Engineer: The target is a ribosomal subunit interface protein from Steroidobacteraceae, possibly one domain of it: MQVQVNHDNRVRLAEDTAERLSKTVEDYLAKFAERITRVEMHLGDLNGGKGGPDKRCMLEARMSNLQPIAVTHHAETVQLAIDGALERLDHAISHAIGKRETH

The starting minibinder is: SPRRERLIRLAEELIRRAEASIRDPSLLALFKAGVAYILGELQGGEDLTASSPNVKAFINKYRRYRSRLTPDLQAFIEAFIAAHS

Folding the sequences together gives this model.
Amino acid sequence: MQVQVNHDNRVRLAEDTAERLSKTVEDYLAKFAERITRVEMHLGDLNGGKGGPDKRCMLEARMSNLQPIAVTHHAETVQLAIDGALERLDHAISHAIGKRETH
Amino acid sequence: SPRRERLIRLAEELIRRAEASIRDPSLLALFKAGVAYILGELQGGEDLTASSPNVKAFINKYRRYRSRLTPDLQAFIEAFIAAHS
């Protein structure tokens, strides 16, 4: 699968951080590797760092033979927002595959 | 800095221990990512503490998943967190 990481101006990432995030997404979703063609990650900061769960991660998975699946999670840190979004995406893909593969 | 160098060595060892004991690839990916973010900041010269955002995030991740880790890995992670005090 291909992974693209995007972030808004208020979320600063070191140059090698995007590569690490791409690897994390690939490793986390490895069980769906034959179903996912592309994942887009969009990182945002809703309140300019003024506390609360103001970091946002949106993940969109483009799928083989299924419509794209998108999830969003908010958390206090970018890392926690990504973790929560990955858990939500896993659940959503698993559910979508289960419904399509009825016997 | 001797403190930062010690934290780097602990982070590197934590990655090795996680790879050795976490069998769920998705869970392993989450823990490796959390440690890698801390390691990258340390290697970049940052002086991290338990109140640093990425250390806080790692502590919260550990609390969420600790029951799925071996006792030996739990003990090492707790020492790693304590070293940031």

Analyst: Every structure and binding outcome here is predicted, and nothing is measured.

Engineer: What happens with L30M and G40A in the binder's second helix?

Analyst: The pair is predicted to be tolerated, with no real gain. Met30 lies against target Tyr28 and Asp83 just as leucine does, while Ala40 only grazes target Arg20. Nearby contacts shuffle, with binder Asn54 replacing Lys61 as a hydrogen-bond partner of target Gln79. The starting design remains our template, the best design so far.

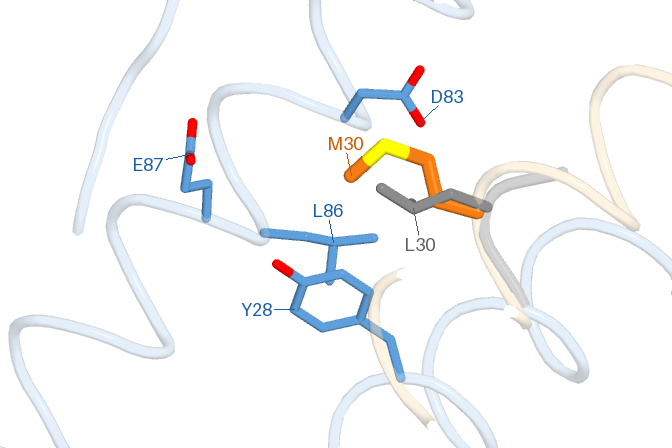
L30M is shown near target Tyr28 and Asp83, with the old side chain gray, the new one orange and target residues blue. Throughout, dashed lines are the polar contacts of just the one model drawn; some don't hold up in repeat predictions, and the text doesn't count them.

Engineer: And Y65N, in the third helix?

Analyst: The modelled interaction is about as strong as before, so the template stays. Binder Tyr65 hydrogen-bonds to target Glu87, whereas the shorter asparagine finds no lasting partner. That bond appears dispensable.

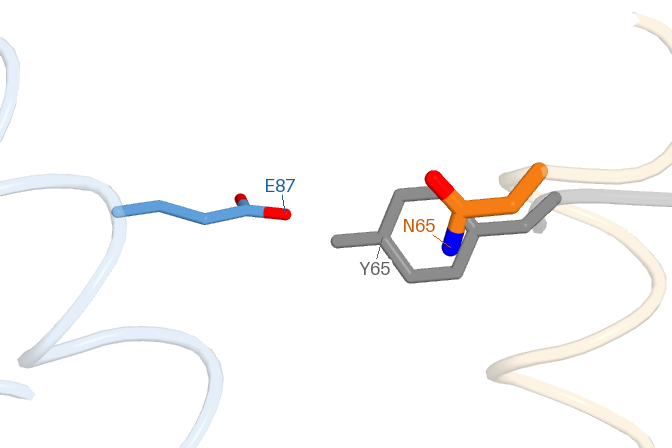
Y65N is shown beside target Glu87.

Engineer: What about K61A, one turn earlier?

Analyst: It is predicted to be severely damaging. Binder Lys61 hydrogen-bonds to target Gln79 and forms a salt bridge with Asp83. Alanine can do neither, and the candidate has no reliable placement on the target. The lysine's reach and positive charge probably both matter.

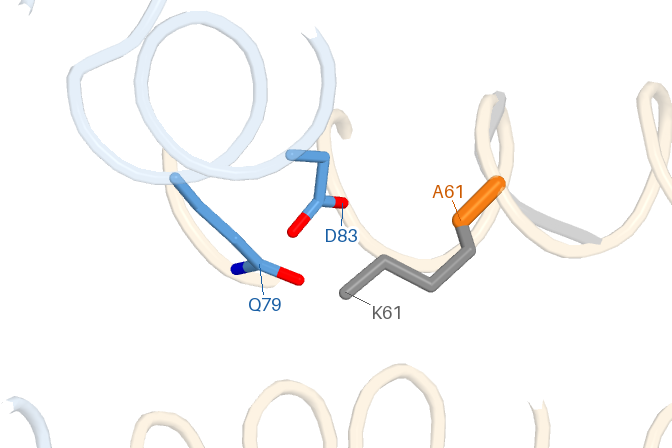
K61A is overlaid on the template's pose near target Gln79 and Asp83.

Engineer: Suppose we combine A29Y with K61H.

Analyst: That candidate is far inferior by the score, and its binding position is uncertain. Binder Ala29 sits against target Asp27 and Tyr28, where a tyrosine may not fit. Histidine is shorter than lysine and mostly uncharged, so it may serve target Asp83 poorly. Either mutation could be responsible.

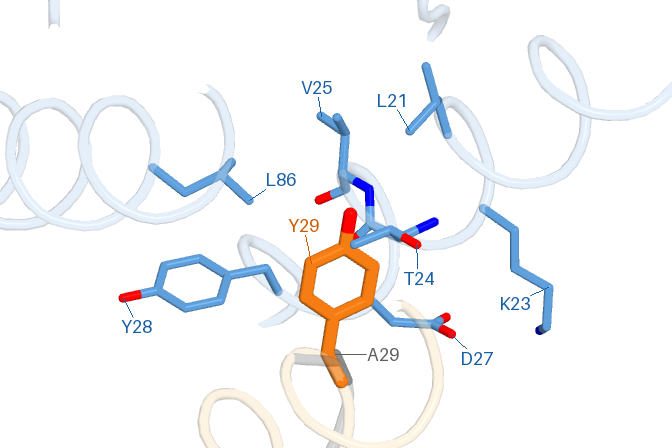
A29Y is overlaid on the template's pose near target Thr24, Asp27 and Tyr28.

Engineer: How do L30V and R64K fare together?

Analyst: The modelled interaction gets weaker, and no dependable complex emerges. In the template, binder Leu30 touches target Tyr28 and Asp83, and binder Arg64 pairs with target Glu87. Both replacements keep the general chemistry but shorten the side chain, so lost reach at either site is a plausible cause.

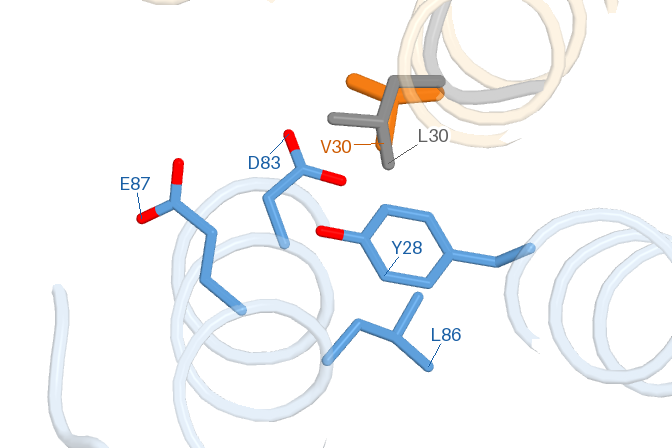
L30V is shown with target Tyr28, Asp83, Leu86 and Glu87.

Engineer: What about S26F with L30W?

Analyst: This pair is computed to be strongly unfavorable. Binder Ser26 hydrogen-bonds to the backbone of target Tyr28, and both original residues rest against that tyrosine. Phenylalanine removes the hydroxyl, and two large rings may crowd the site, though there is no trustworthy arrangement to confirm it.

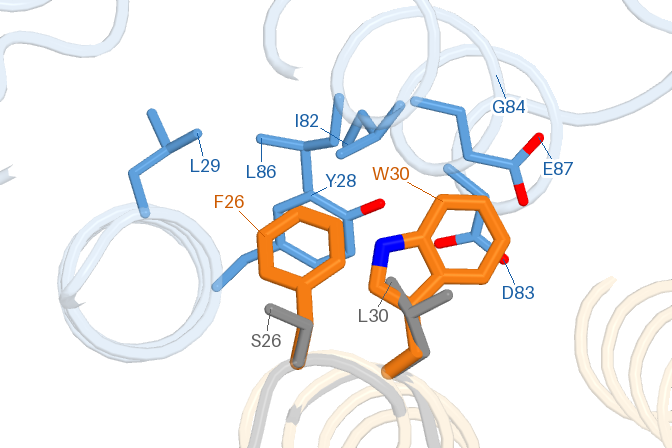
L30W and S26F are overlaid on the template's pose near target Tyr28, Asp83 and Leu86.

Engineer: And S26Y with K61N?

Analyst: The modelled interaction gets much weaker, leaving the binder's placement unresolved. Tyrosine probably cannot reproduce the serine's close approach to the backbone of target Tyr28, and asparagine has no charge to offer target Asp83. Given K61A, losing the lysine could be enough.

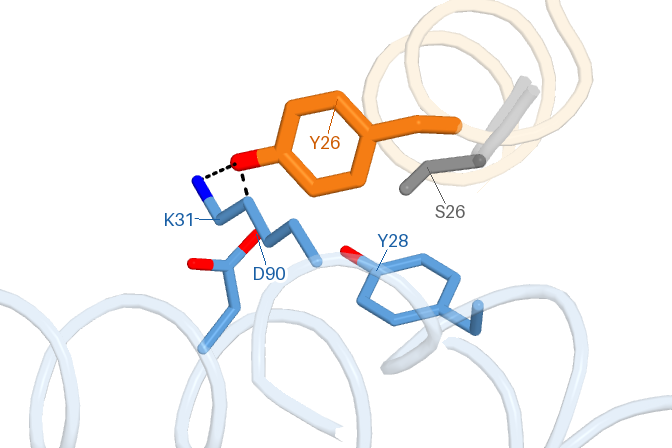
S26Y is shown with target Tyr28, Lys31 and Asp90.

Engineer: What does K61Y do alongside Y65N?

Analyst: The combination is predicted to be highly damaging, with no convincing docked structure. Since Y65N alone is tolerated, suspicion falls on K61Y. Tyrosine can form hydrogen bonds, but it cannot replace the salt bridge to target Asp83.

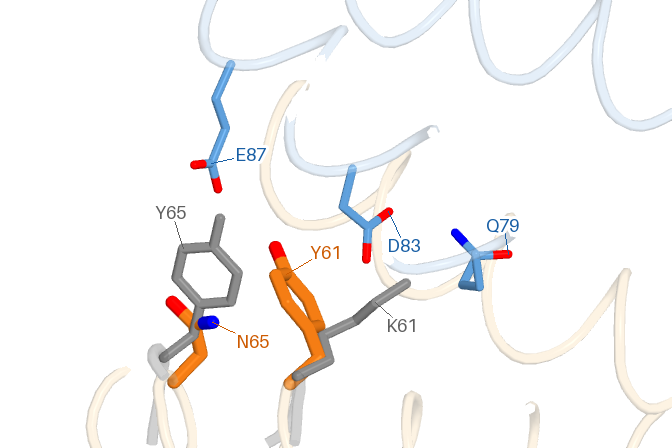
K61Y and Y65N are shown with target Gln79, Asp83 and Glu87.

Engineer: Back in the second helix, what about G34T?

Analyst: It is far inferior by the score. Binder Gly34 only brushes target Gln79, yet with threonine the complex cannot be modelled reliably. The likely explanation is space: glycine lets the helix approach closely, and a branched side chain could hold it away.

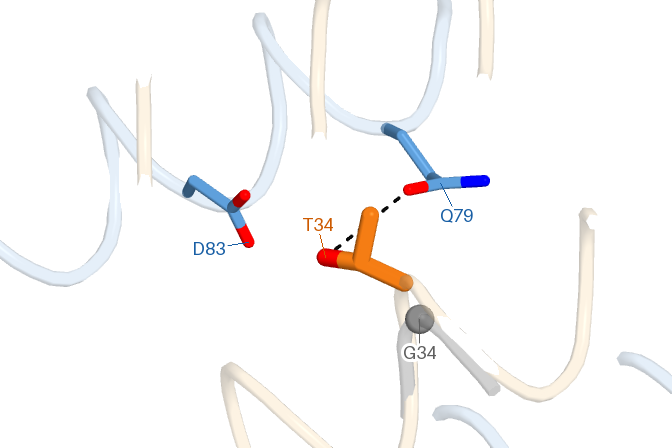
G34T is shown beside target Gln79 and Asp83.

Engineer: And Y37F, a turn further along?

Analyst: The modelled interaction gets stronger. Binder Tyr37 rests on target Thr17, whereas Phe37 settles against Leu21, Val78 and Gln79. Without the hydroxyl, the ring can presumably enter this largely nonpolar patch with no polar group to bury. Binder Asn54 also gains a hydrogen bond to target Gln79, while binder Tyr65 loses its bond to Glu87. This candidate becomes the template.

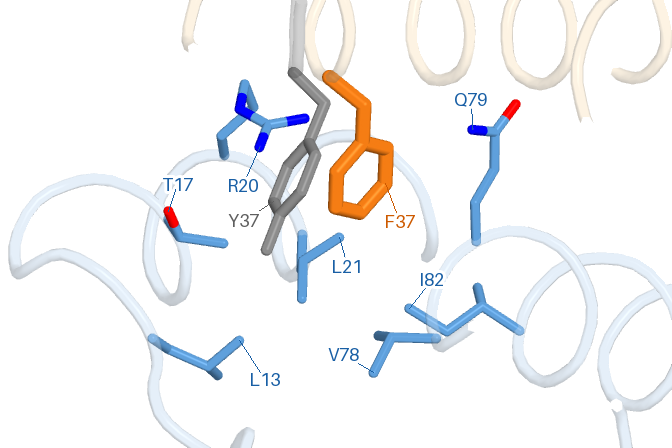
Y37F is shown among target Thr17, Leu21, Val78 and Gln79.

Engineer: On that template, what does I15Y in the first helix do?

Analyst: It is computed to be unfavorable. Binder Ile15 has no consistent target contact, and tyrosine merely skims target Arg20. Elsewhere, binder Lys32 gains a salt bridge to target Asp27, while binder Arg64 loses its bridge to Glu87. These exchanges do not clearly explain the decline.

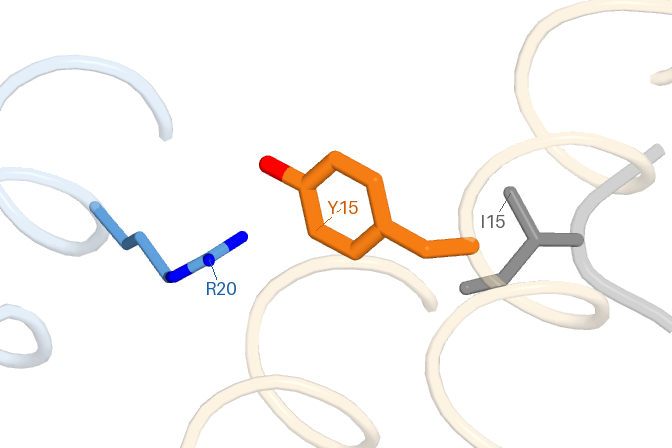
I15Y is shown near target Arg20.

Engineer: How about S26M with R64L?

Analyst: The modelled interaction becomes far weaker. Binder Met26 still touches target Tyr28 but lacks the serine's bond to its backbone. Leu64 gives up the salt bridge to target Glu87 and finds no steady substitute. With both polar links removed together, the cost cannot be divided between them.

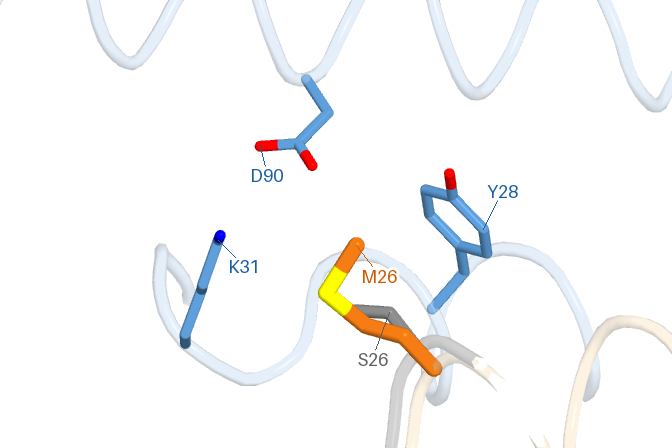
S26M is shown with target Tyr28, Lys31 and Asp90.

Engineer: What about A29K alone?

Analyst: It is predicted to be very damaging, and the binder has no well-defined position. Lysine might seem a match for target Asp27, but binder Ala29 already lies snugly against that residue and Tyr28. There is probably too little room, which would also fit the candidate containing A29Y.

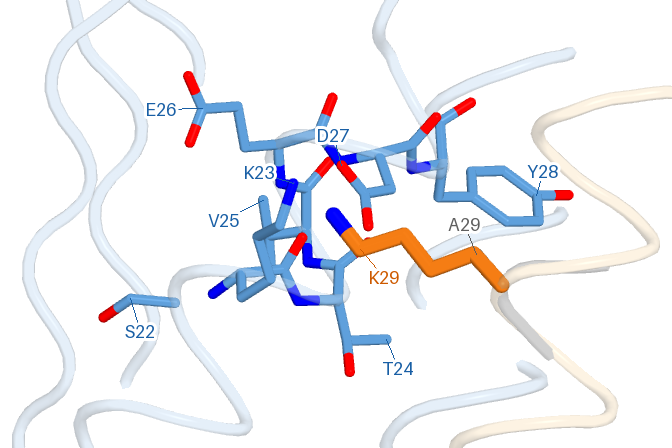
A29K is overlaid on the template's pose near target Thr24, Asp27 and Tyr28.

Engineer: And S26D alone?

Analyst: That is computed to be strongly unfavorable, with no reliable bound arrangement. Aspartate lacks the hydroxyl that serine can offer the backbone of target Tyr28. It also brings negative charge near target Asp27 and Asp90, so repulsion may contribute despite the target's nearby Lys31.

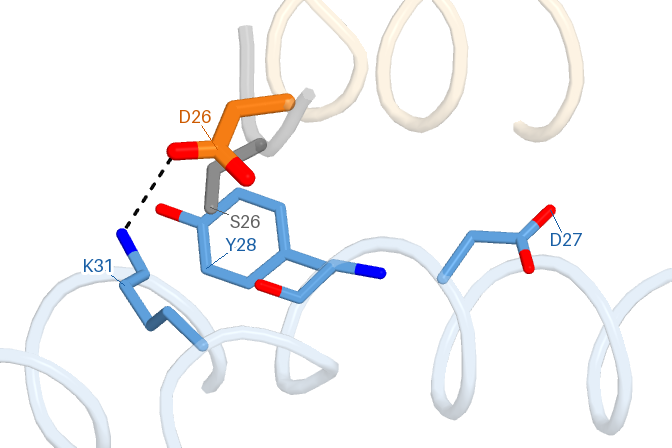
S26D is shown with target Asp27, Tyr28 and Lys31.

Engineer: What happens with F37D and K61E?

Analyst: The candidate is greatly inferior by the score and cannot be placed with confidence. Aspartate swaps the ring for a charge beside target Leu21 and Val78, while glutamate would face the like-charged target Asp83. Either mismatch could disrupt the interface.

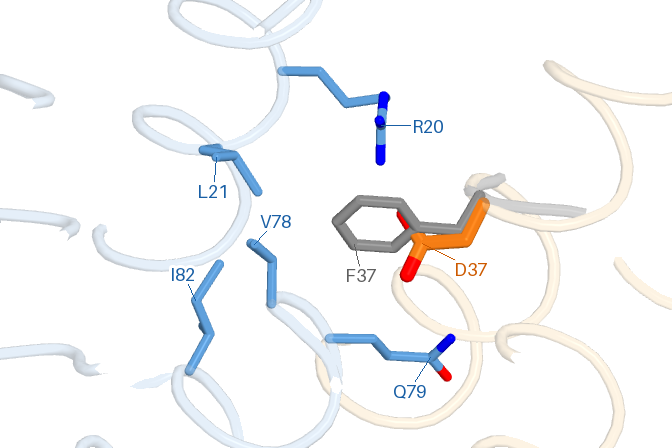
F37D is overlaid on the template's pose near target Leu21, Val78 and Gln79.

Engineer: And F37S with R64Y?

Analyst: The modelled interaction gets much weaker, and its geometry is uncertain. Serine is probably too small and polar to cover target Leu21 and Val78, and tyrosine cannot keep the arginine's salt bridge to target Glu87. The template still carries only Y37F.

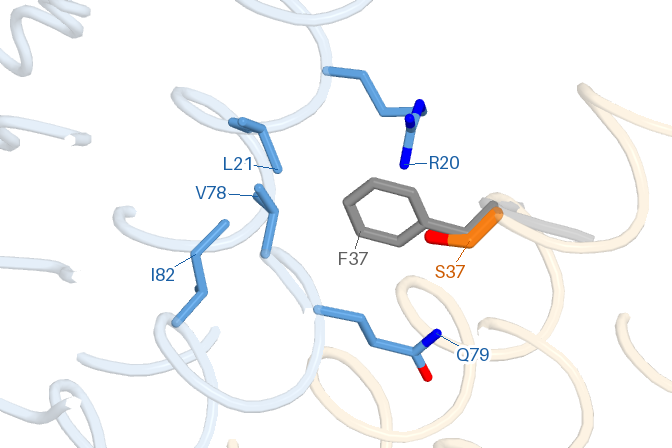
F37S is overlaid on the template's pose near target Leu21, Val78 and Ile82.

Engineer: What about S26K with F58R, in the second and third helices?

Analyst: Together they are predicted to be advantageous, and both enter the template. Binder Lys26 loses the serine's hydrogen bond but stays against target Tyr28 and forms a salt bridge with Asp90, despite approaching the target's positive Lys31. Binder Arg58 lightly touches target Gln79, as phenylalanine does, and also Asp83.

Meanwhile, binder Lys61 trades its polar bonds for contact with target Leu80, and binder Arg64 loses its bridge to Glu87. Extra positive charge may suit this acidic face, but neither mutation can take sole credit.

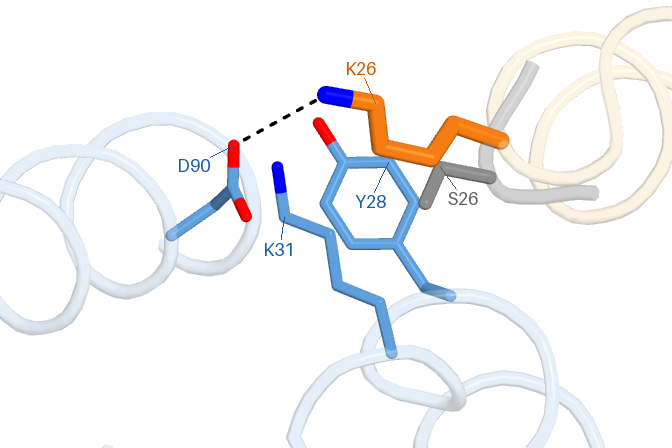
S26K is shown with target Tyr28, Lys31 and Asp90.

Engineer: And A33I with R58F, which restores that phenylalanine?

Analyst: This candidate is superior by the score and becomes the template. Binder Ala33 touches only target Thr24, whereas isoleucine also reaches Leu21, Gln79 and Ile82, apparently filling space between the target's helices. Binder Phe58 only grazes Gln79. Binder Lys61 recovers its bonds to target Gln79 and Asp83, and Lys26 adds a bridge to target Glu87. The gain could come from the added packing, the reversion or both.

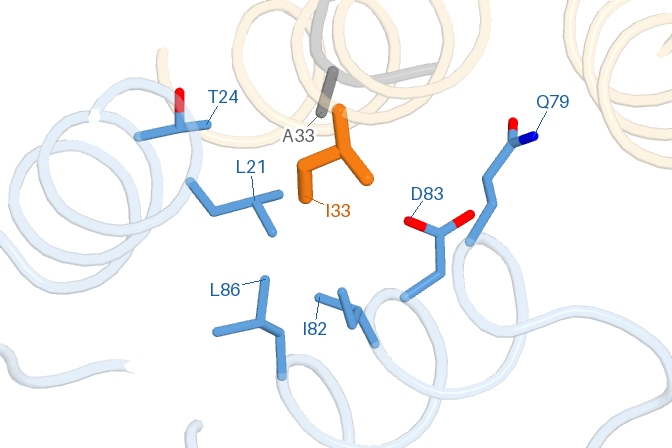
A33I is shown among target Leu21, Thr24, Gln79 and Ile82.

Engineer: Which design is best overall?

Analyst: The one carrying S26K, A33I and Y37F is far superior to the start by the score, and its interface is confidently predicted. Its sequence is: SPRRERLIRLAEELIRRAEASIRDPKLLALFKIGVAFILGELQGGEDLTASSPNVKAFINKYRRYRSRLTPDLQAFIEAFIAAHS

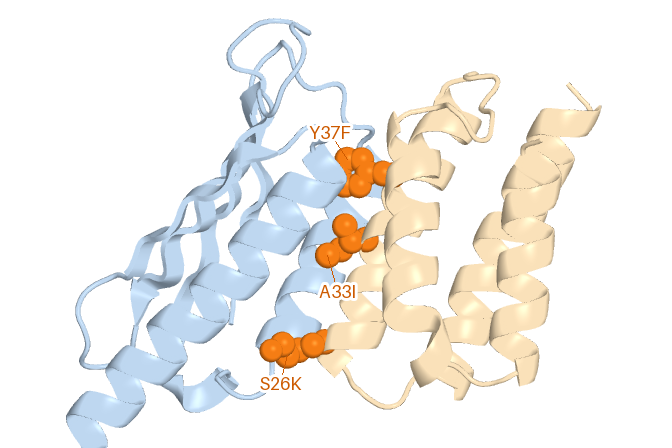
The final complex shows the target in pale blue and the binder in pale orange, with side chains that differ from the start as orange spheres.

Engineer: So what does this target want from a binder?

Analyst: The predictions favor a nonpolar center on the binder's second helix. Phenylalanine at 37 covers target Leu13, Leu21, Val78 and Ile82, with isoleucine at 33 beside it. Around that center they favor positive side chains: lysine at 61 for target Gln79 and Asp83, and lysine at 26 for target Glu87 and Asp90. The support for Phe37 and Lys61 comes from single mutations, while that for Ile33 and Lys26 comes from pairs. Binder Leu30 and Asn54 add contacts with target Asp83 and Gln79, respectively.

They also favor small residues where the binder approaches closely, namely Ala29 and Gly34. They argue against bulk at those sites, aspartate at 26, tyrosine at 15, replacing Lys61 and, less directly, small polar residues at 37. Binder position 65 appears more forgiving, as does methionine at 30 paired with alanine at 40.